# Single-residue swaps in a nanobody against galactoside O-acetyltransferase

The starting design was a 126-residue nanobody (VHH), modelled against a bacterial galactoside O-acetyltransferase, which it met mainly through CDR2 and CDR3. All structures and binding effects described here came from computation rather than measurement.

Target sequence: MGLNCRVNGPLKIGNDVMIGPDVMIFTQNHKHDRLDIPMRLQTDPKRPVVIEDDVWIGARVIVLPGVTIHKGAIVGAGAVVTKDVPEYAIVGGNPAKVIKYRDGRKV

Starting nanobody sequence: QVQLQESGGGLVMTGGSLRLSCAVSGRISDDYVFAWFRQAPGKEREFVSGMSWDLGATYSADSVKDRFTISRDKTKNTVYLQMNSLKPEDTAVYYCAANELDLKFKLPKPSKYAYWGQGTQVTVSS

Predicted complex (target, then binder):
């Protein structure tokens, strides 16, 4: 885990995972569907993040609740991961999109 | 095919800084990964820091992650290692290495790299 990595809630990390500095991983959002009580008193269930084997996460990446980053994926620096990352995918941007696959699949 | 040439090594006092350069010749595709390895006398070659060429993803060994920063300049086809707060245990020959990403590539494993420079000596004195 890199410098200043912040993890809030349940996280499963596989083998040979490389995480760059300043990565933030979130497992919970506050609910906001009740207007008669403050948002801080409305909580969602925790949504675990799963990072499978051989994943490489670049610096300053943000991972949102409930995301699975599948085996062999690479997340480019500064990406915001809002959805699952497919096996062997290379993703980047905000929100992160698949740029290519390490195994030659078409995007 | 790429060829790699390191420079910037030398003698430095404990606490000092050096910046290593790895000049890359040949065509660099978006899939290239570059890494710095080092080898002290009598020890195995060890991973220092690596990065993807296009994506800018970086990772550094725990022993150096607070002090060393890998970067690159695409216009000069050069990879750098900024080394700060140097310690005597950082004394080693530093090598630049490269490979394209494939399904079996592992960033810290020297056997996964096809291209190597000849190395540059870094000596940190007390």
């Amino acid at each position: 885990m890199g410098l200043n990595c912040r993890v809030n809630g349940p996280l499963k990390i596989g083998n040979d995972v490389m995480i760059g500095p300043d990565v933030m991983i979130f497992t919970q959002n506050h609910k906001h569907d009740r207007l008669d009580i403050p948002m801080r008193l409305q909580t969602d269930p925790k949504r675990p993040v799963v990072i499978e084997d051989d994943v490489w996460i670049g610096a300053r990446v943000i991972v949102l609740p409930g995301v699975t980053i599948h085996k062999g994926a690479i997340v480019g620096a500064g990406a915001v991961v809002t959805k699952d990352v497919p096996e062997y995918a290379i993703v980047g941007g905000n929100p992160a999109k698949v740029i290519k696959y390490r195994d030659g699949r078409k995007v | 095919q790429v060829q790699l040439q390191e420079s910037g090594g030398g003698l430095v006092m404990t606490g000092g800084s050096l910046r290593l350069s790895c000049a890359v010749s040949g065509r660099i595709s978006d899939d290239y990964v570059f890494a710095w390895f080092r080898q002290a006398p009598g020890k195995e070659r060890e991973f220092v820091s690596g990065m993807s060429w296009d994506l800018g993803a970086t990772y550094s060994a725990d022993s150096v992650k607070d002090r060393f920063t890998i970067s690159r300049d695409k216009t000069k086809n050069t990879v750098y290692l900024q080394m700060n707060s140097l310690k005597p245990e950082d004394t080693a020959v530093y090598y630049c290495a490269a490979n394209e990403l494939d399904l079996k590539f592992k960033l810290p494993k020297p056997s996964k790299y096809a291209y190597w420079g000849q190395g540059t000596q870094v000596t940190v004195s007390s």

Residues are numbered sequentially along each chain, not by an antibody scheme. Binder V33, S52, A57 and L107 gathered around target W56, to which binder T58 made a backbone hydrogen bond, and binder Y59 and L107 lay against target M18. Binder L55, L101 and L103 reached target I74, G76, Y88, I90, R102 and D103, while binder D102 made a backbone hydrogen bond to target R102. Salt bridges joined binder D31 to target K100 and binder K106 to target D54. From the framework, binder K65 hydrogen-bonded to the backbone of target M1.

Each design carried one swap in the binder and was compared with the parent, meaning the best design up to that point.

1. The swap A57->S altered a CDR2 alanine that rested on target W56. If this serine was introduced, binding was predicted to weaken, so the starting design remained the parent. The variant could not be placed reliably on the target, leaving no contacts to interpret. A hydroxyl may have been unwelcome in largely nonpolar surroundings.

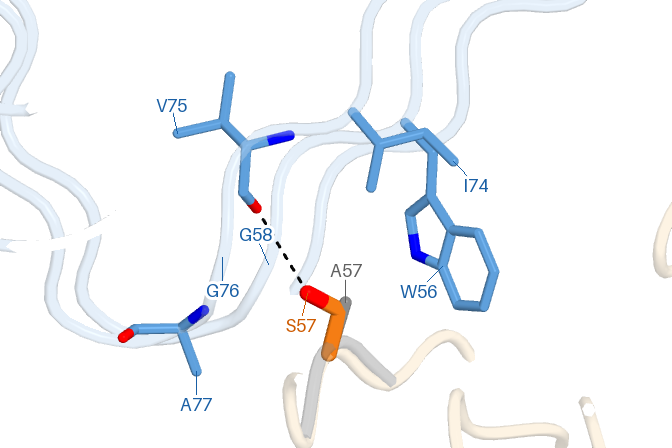
Binder swap A57->S near target W56, G58, I74 and G76, with the old side chain in gray, the new one in orange and target residues in blue. Dashes in these pictures mark polar contacts in a single prediction; the description keeps to bonds found in a majority of the models.

2. In T58->F, an aromatic ring replaced the CDR2 threonine that made a backbone hydrogen bond to target W56. In silico, the swap left affinity about the same, and it was not kept. The phenylalanine lay against target P21 and A59, and the hydrogen bond was no longer seen, so the gain and loss may have cancelled.

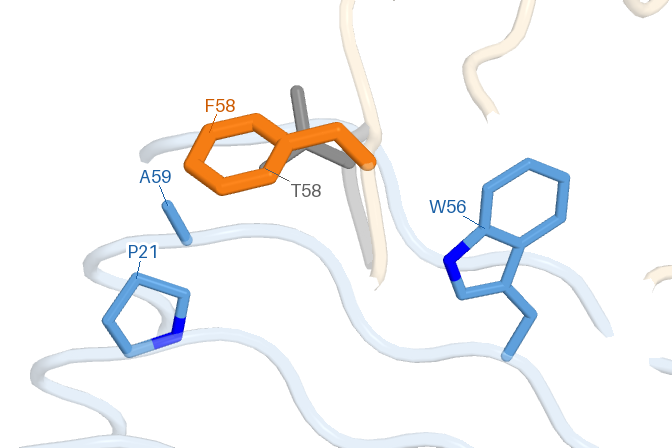
Binder swap T58->F with target P21, W56 and A59.

3. L107->I moved the branch point of a CDR3 side chain that touched target M18 and W56. Carrying this swap, the binder was expected to attach less firmly, and leucine was retained. No dependable binding arrangement emerged. Since the two residues are alike in size and hydrophobicity, the site probably discriminated by shape.

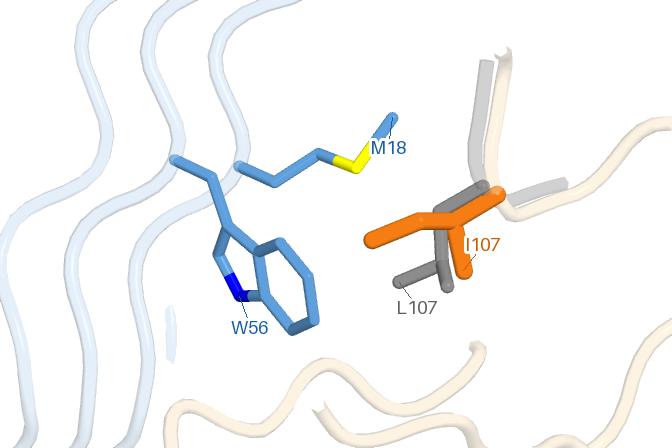
Binder swap L107->I with target M18 and W56.

4. D102->W put tryptophan in place of the CDR3 aspartate that formed a backbone hydrogen bond to target R102. The computed outcome was a loss of binding, and the parent stood. The variant's position on the target was uncertain. A bulky indole might have changed the loop conformation that presented the backbone to the target.

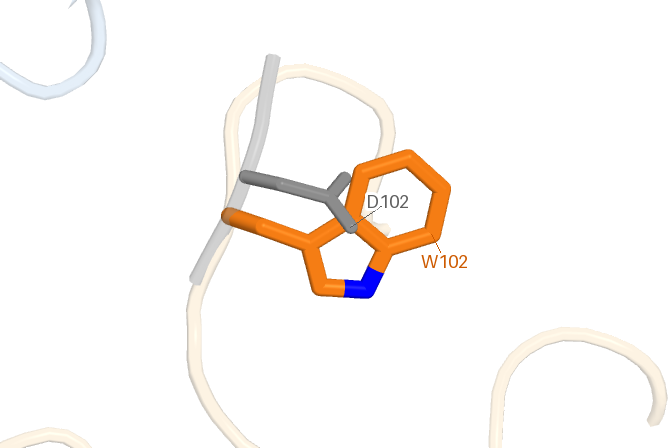
Binder swap D102->W, with no target residue near enough to be drawn.

5. L55->K placed a positive charge in CDR2 where leucine had contacted target G76 and I90. If lysine was introduced here, modelled binding weakened, and the swap was dropped. No trustworthy complex was obtained, but this nonpolar patch plausibly offered little compensation for stripping water from a charged group.

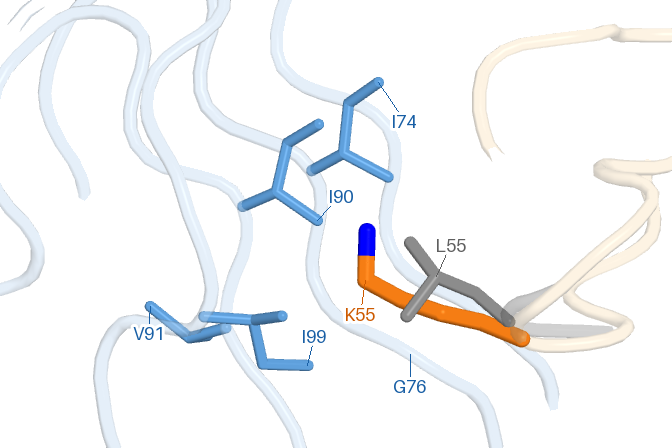
Binder swap L55->K, overlaid on the parent's pose, with target I74, G76 and I90.

6. M51->W enlarged a CDR2 methionine that only grazed target W56. In silico, the swap lowered affinity, so methionine stayed. The design had no well-defined placement, and so faint an original contact did not explain the loss. The rigid ring may have disturbed packing within the nanobody itself.

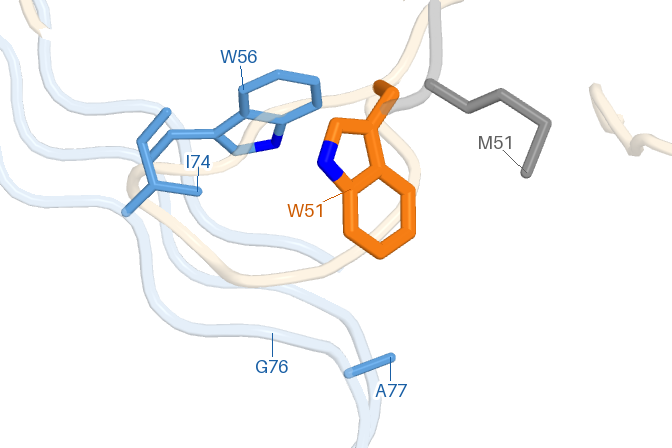
Binder swap M51->W, overlaid on the parent's pose, with target W56, I74, G76 and A77.

7. F105->S removed a CDR3 ring that made only glancing contact with target R102. Carrying the serine, the binder was predicted to hold the target less firmly, and the parent was unchanged. New contacts could not be assigned with confidence. The phenylalanine perhaps mattered more as a support for its own loop than as a partner for the target.

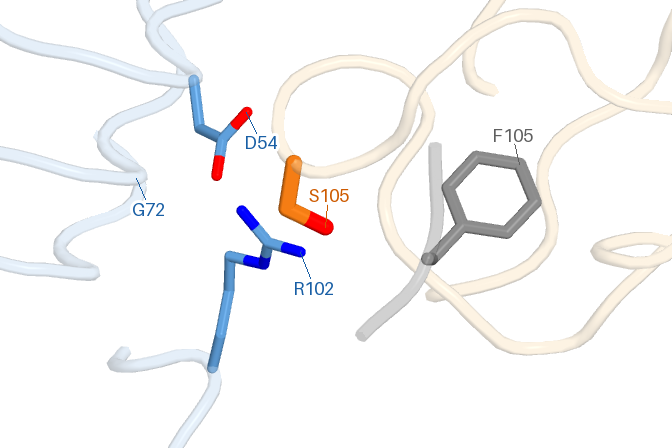
Binder swap F105->S, overlaid on the parent's pose, with target D54, G72 and R102.

8. T58->I substituted a nonpolar, similarly branched residue for the threonine that made a backbone hydrogen bond to target W56. The predicted outcome was no real change in binding, and threonine was kept. Isoleucine merely brushed target G20, P21 and W56. Together with the phenylalanine design, this suggested that the side chain here contributed little.

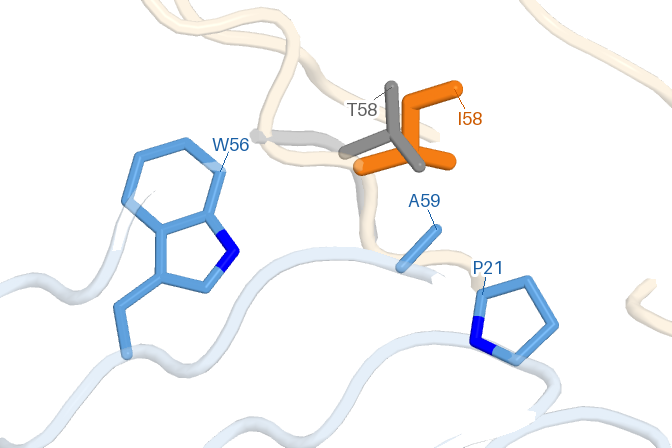
Binder swap T58->I with target P21, W56 and A59.

9. K106->Y replaced the CDR3 lysine that formed a salt bridge with target D54. If tyrosine took this position, binding was expected to weaken, and the swap was set aside. The modelling did not settle on a credible complex. Loss of charge pairing was the likely cause, since a neutral phenol cannot form a salt bridge.

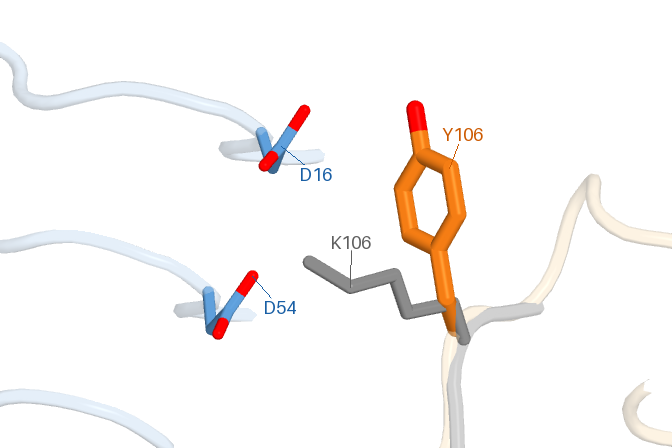
Binder swap K106->Y, overlaid on the parent's pose, with target D16 and D54.

10. A57->L extended the small CDR2 side chain that sat against target W56. In silico, the swap raised affinity greatly, and this design became the parent. Leucine contacted target G58 as well as W56, and binder Y59 also came to lie against target W56. The larger hydrocarbon probably filled space that alanine had left open, without the polarity that serine had brought.

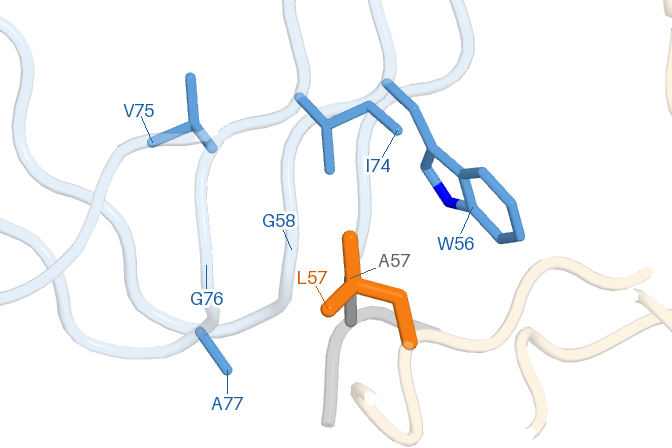
Binder swap A57->L with target W56, G58, I74 and G76.

11. Y59->M exchanged a CDR2 ring, now touching target M18 and W56, for a flexible thioether chain. Carrying this swap, the binder was predicted to attach less firmly than the L57 parent, which was retained. Methionine kept both contacts and also reached target I19, so lost partners did not explain the result. A flat, rigid ring may simply have fitted this surface better.

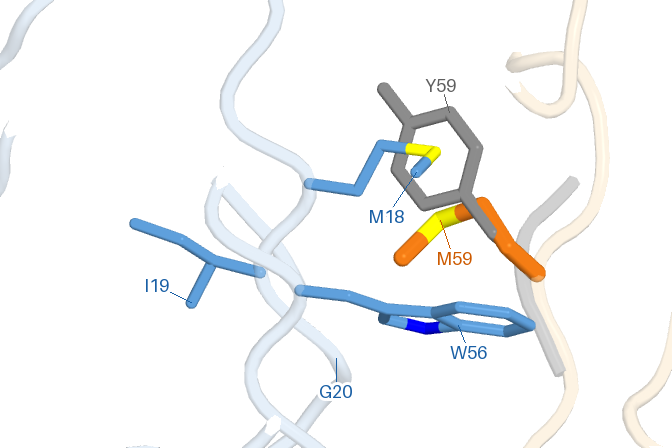
Binder swap Y59->M with target M18, I19, G20 and W56.

12. Y59->I set a shorter, branched residue where the same tyrosine met target M18 and W56. The computed outcome was a large loss of binding, and tyrosine again stayed. Isoleucine touched target M18, I19 and W56, just as methionine had, so the contacts did not account for the steeper fall. Branching beside the backbone possibly made it a still poorer stand-in for the ring.

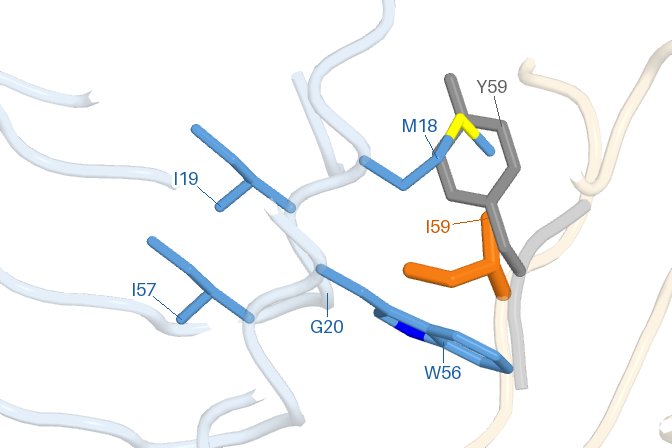
Binder swap Y59->I with target M18, I19, W56 and I57.

13. L101->P changed a CDR3 leucine that lay against target I74 and R102 in the parent. If proline was introduced, predicted binding weakened sharply, and the design was discarded. It found no reliable seat on the target. Proline has less reach than leucine and restricts the backbone, and either property could have been responsible.

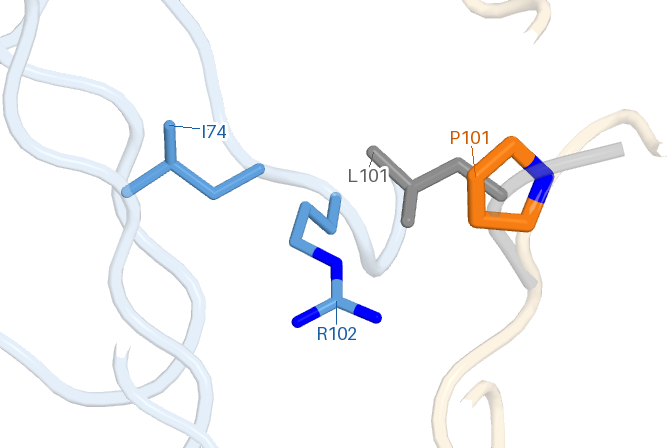
Binder swap L101->P with target I74 and R102.

14. L57->R replaced the recently adopted leucine, which contacted target W56 and G58, with a long cationic residue. In silico, the swap lowered affinity severely, so leucine was carried forward. Where the variant would sit remained unclear. Taken with serine and leucine, arginine suggested that this site rewarded nonpolar bulk and tolerated polar groups poorly.

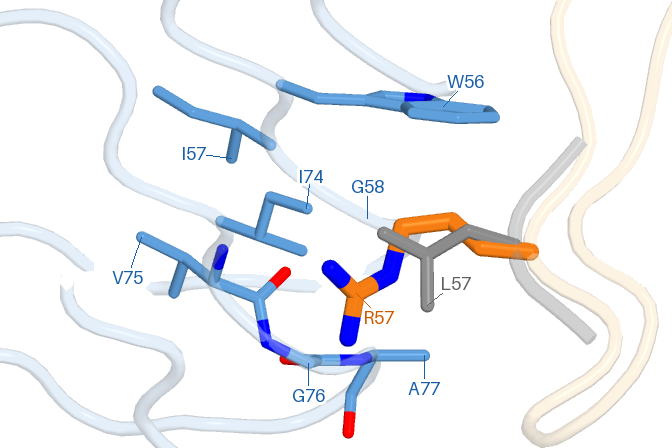
Binder swap L57->R, overlaid on the parent's pose, with target W56, G58, I74 and G76.

15. S52->Y placed a phenol ring at a CDR2 serine that touched target W56. Carrying the tyrosine, the binder was expected to attach more firmly, and this design, with both Y52 and L57, became the parent. The new residue lay against target W56 and I90 and hydrogen-bonded to target K100, while binder D54 gained a salt bridge to that same lysine. Tyrosine probably suited the site by covering nonpolar surface while reaching a polar partner.

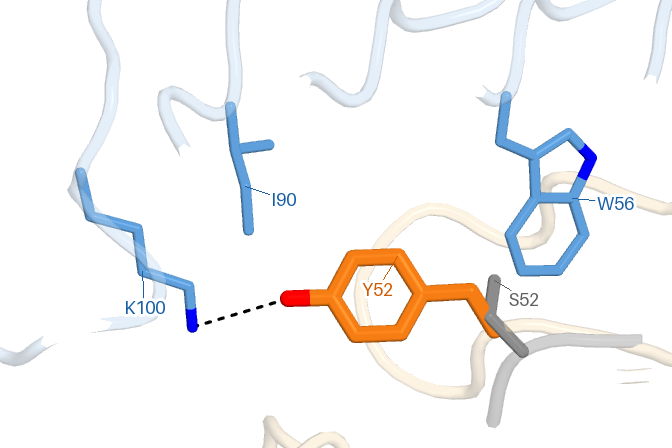
Binder swap S52->Y with target W56, I90 and K100.

16. K106->N shortened and neutralized the lysine that, in this parent, formed salt bridges with target D16 and D54. The modelled outcome was a large loss of binding, and lysine was retained. Asparagine made no lasting contact with the target, and the hydrogen bond from binder Y52 to target K100 also disappeared. As with tyrosine at position 106, the missing positive charge was the likeliest cause.

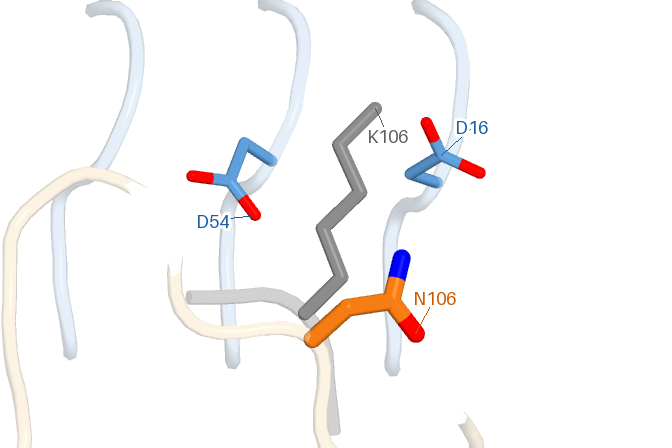
Binder swap K106->N with target D16 and D54.

17. L101->K put a charged, flexible residue where leucine rested on target I74 and R102. If this lysine was introduced, binding was predicted to weaken greatly, and the parent stood. No convincing bound arrangement was found. A positive charge would plausibly be ill suited beside an isoleucine and an arginine, and both lysine and proline may have forfeited leucine's nonpolar fit.

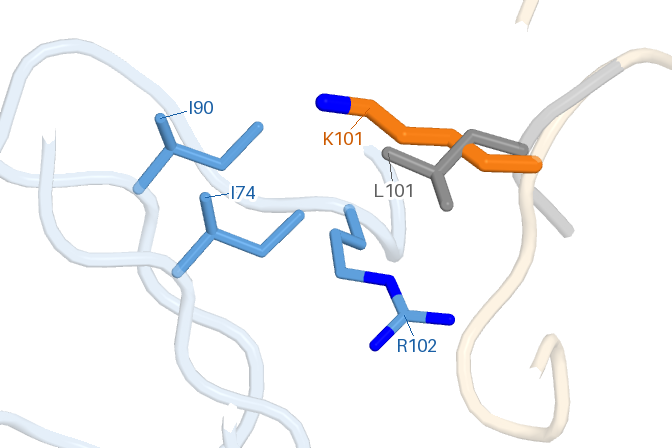
Binder swap L101->K, overlaid on the parent's pose, with target I74, I90 and R102.

18. L107->P introduced a cyclic residue at the CDR3 leucine that lay against target M18 and W56. In silico, the swap lowered affinity steeply, and it was not adopted. Proline still touched both residues, so the contacts alone gave no explanation. Like isoleucine, it probably failed to reproduce leucine's shape, and it may also have strained the loop.

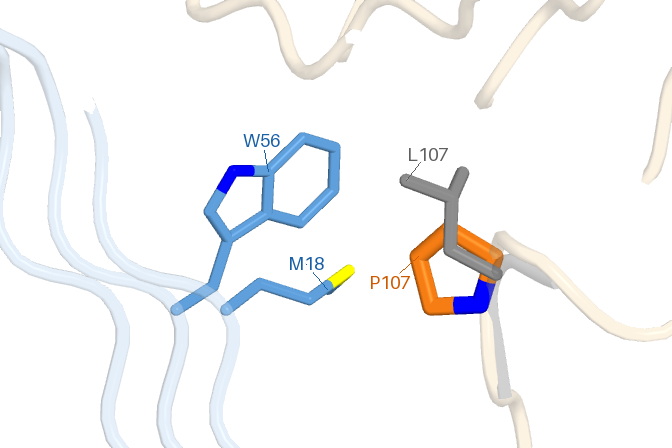
Binder swap L107->P with target M18 and W56.

The best design overall was design 15, which combined A57->L with S52->Y. It was predicted to bind far better than the starting nanobody, although its interface was modelled with only moderate confidence.

Final nanobody sequence: QVQLQESGGGLVMTGGSLRLSCAVSGRISDDYVFAWFRQAPGKEREFVSGMYWDLGLTYSADSVKDRFTISRDKTKNTVYLQMNSLKPEDTAVYYCAANELDLKFKLPKPSKYAYWGQGTQVTVSS

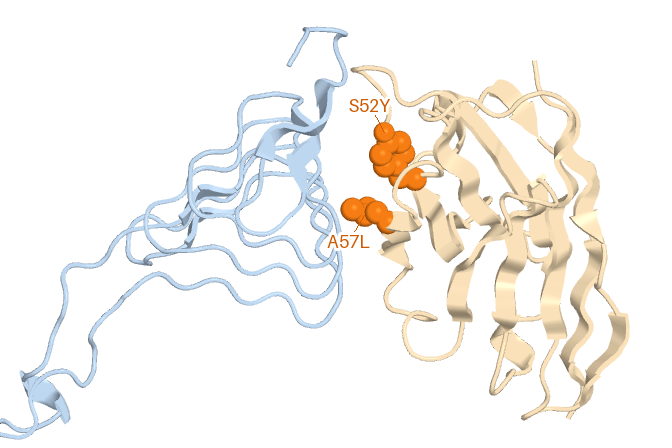
The whole final complex, with the target in pale blue, the binder in pale orange and the side chains from S52->Y and A57->L as orange spheres.

The predictions favored a binder that surrounded target W56 and M18 with well-shaped nonpolar and aromatic side chains. In CDR2, this meant leucine at position 57, which in the final complex touched target W56, G58, I74 and G76, and tyrosine at position 59, over target M18, I19 and W56. Tyrosine at binder position 52 extended this cover to target I90 and, along with binder D54, engaged target K100.

In CDR3, the predictions favored leucine at position 107 against target M18 and W56, leucine at 101 against target I74 and R102, and a positively charged lysine at 106 facing target D16 and D54. Binder D102 kept its backbone hydrogen bond to target R102. Binder L103 contacted target Y88, R102 and D103 but was never varied, so its requirements remained unknown.

The changes to avoid, on this computed evidence, were polar or charged residues at binder positions 55, 57 and 101, neutral replacements for K106, loss of the ring at 59, and proline at 101 or 107. Even isoleucine at 107 was disfavored, as were tryptophan at 51 or 102 and serine at 105. Position 58 accepted larger nonpolar residues without benefit. Added bulk improved predicted binding only at positions 52 and 57, where small side chains already faced target W56 and the replacement appeared to match the surrounding chemistry.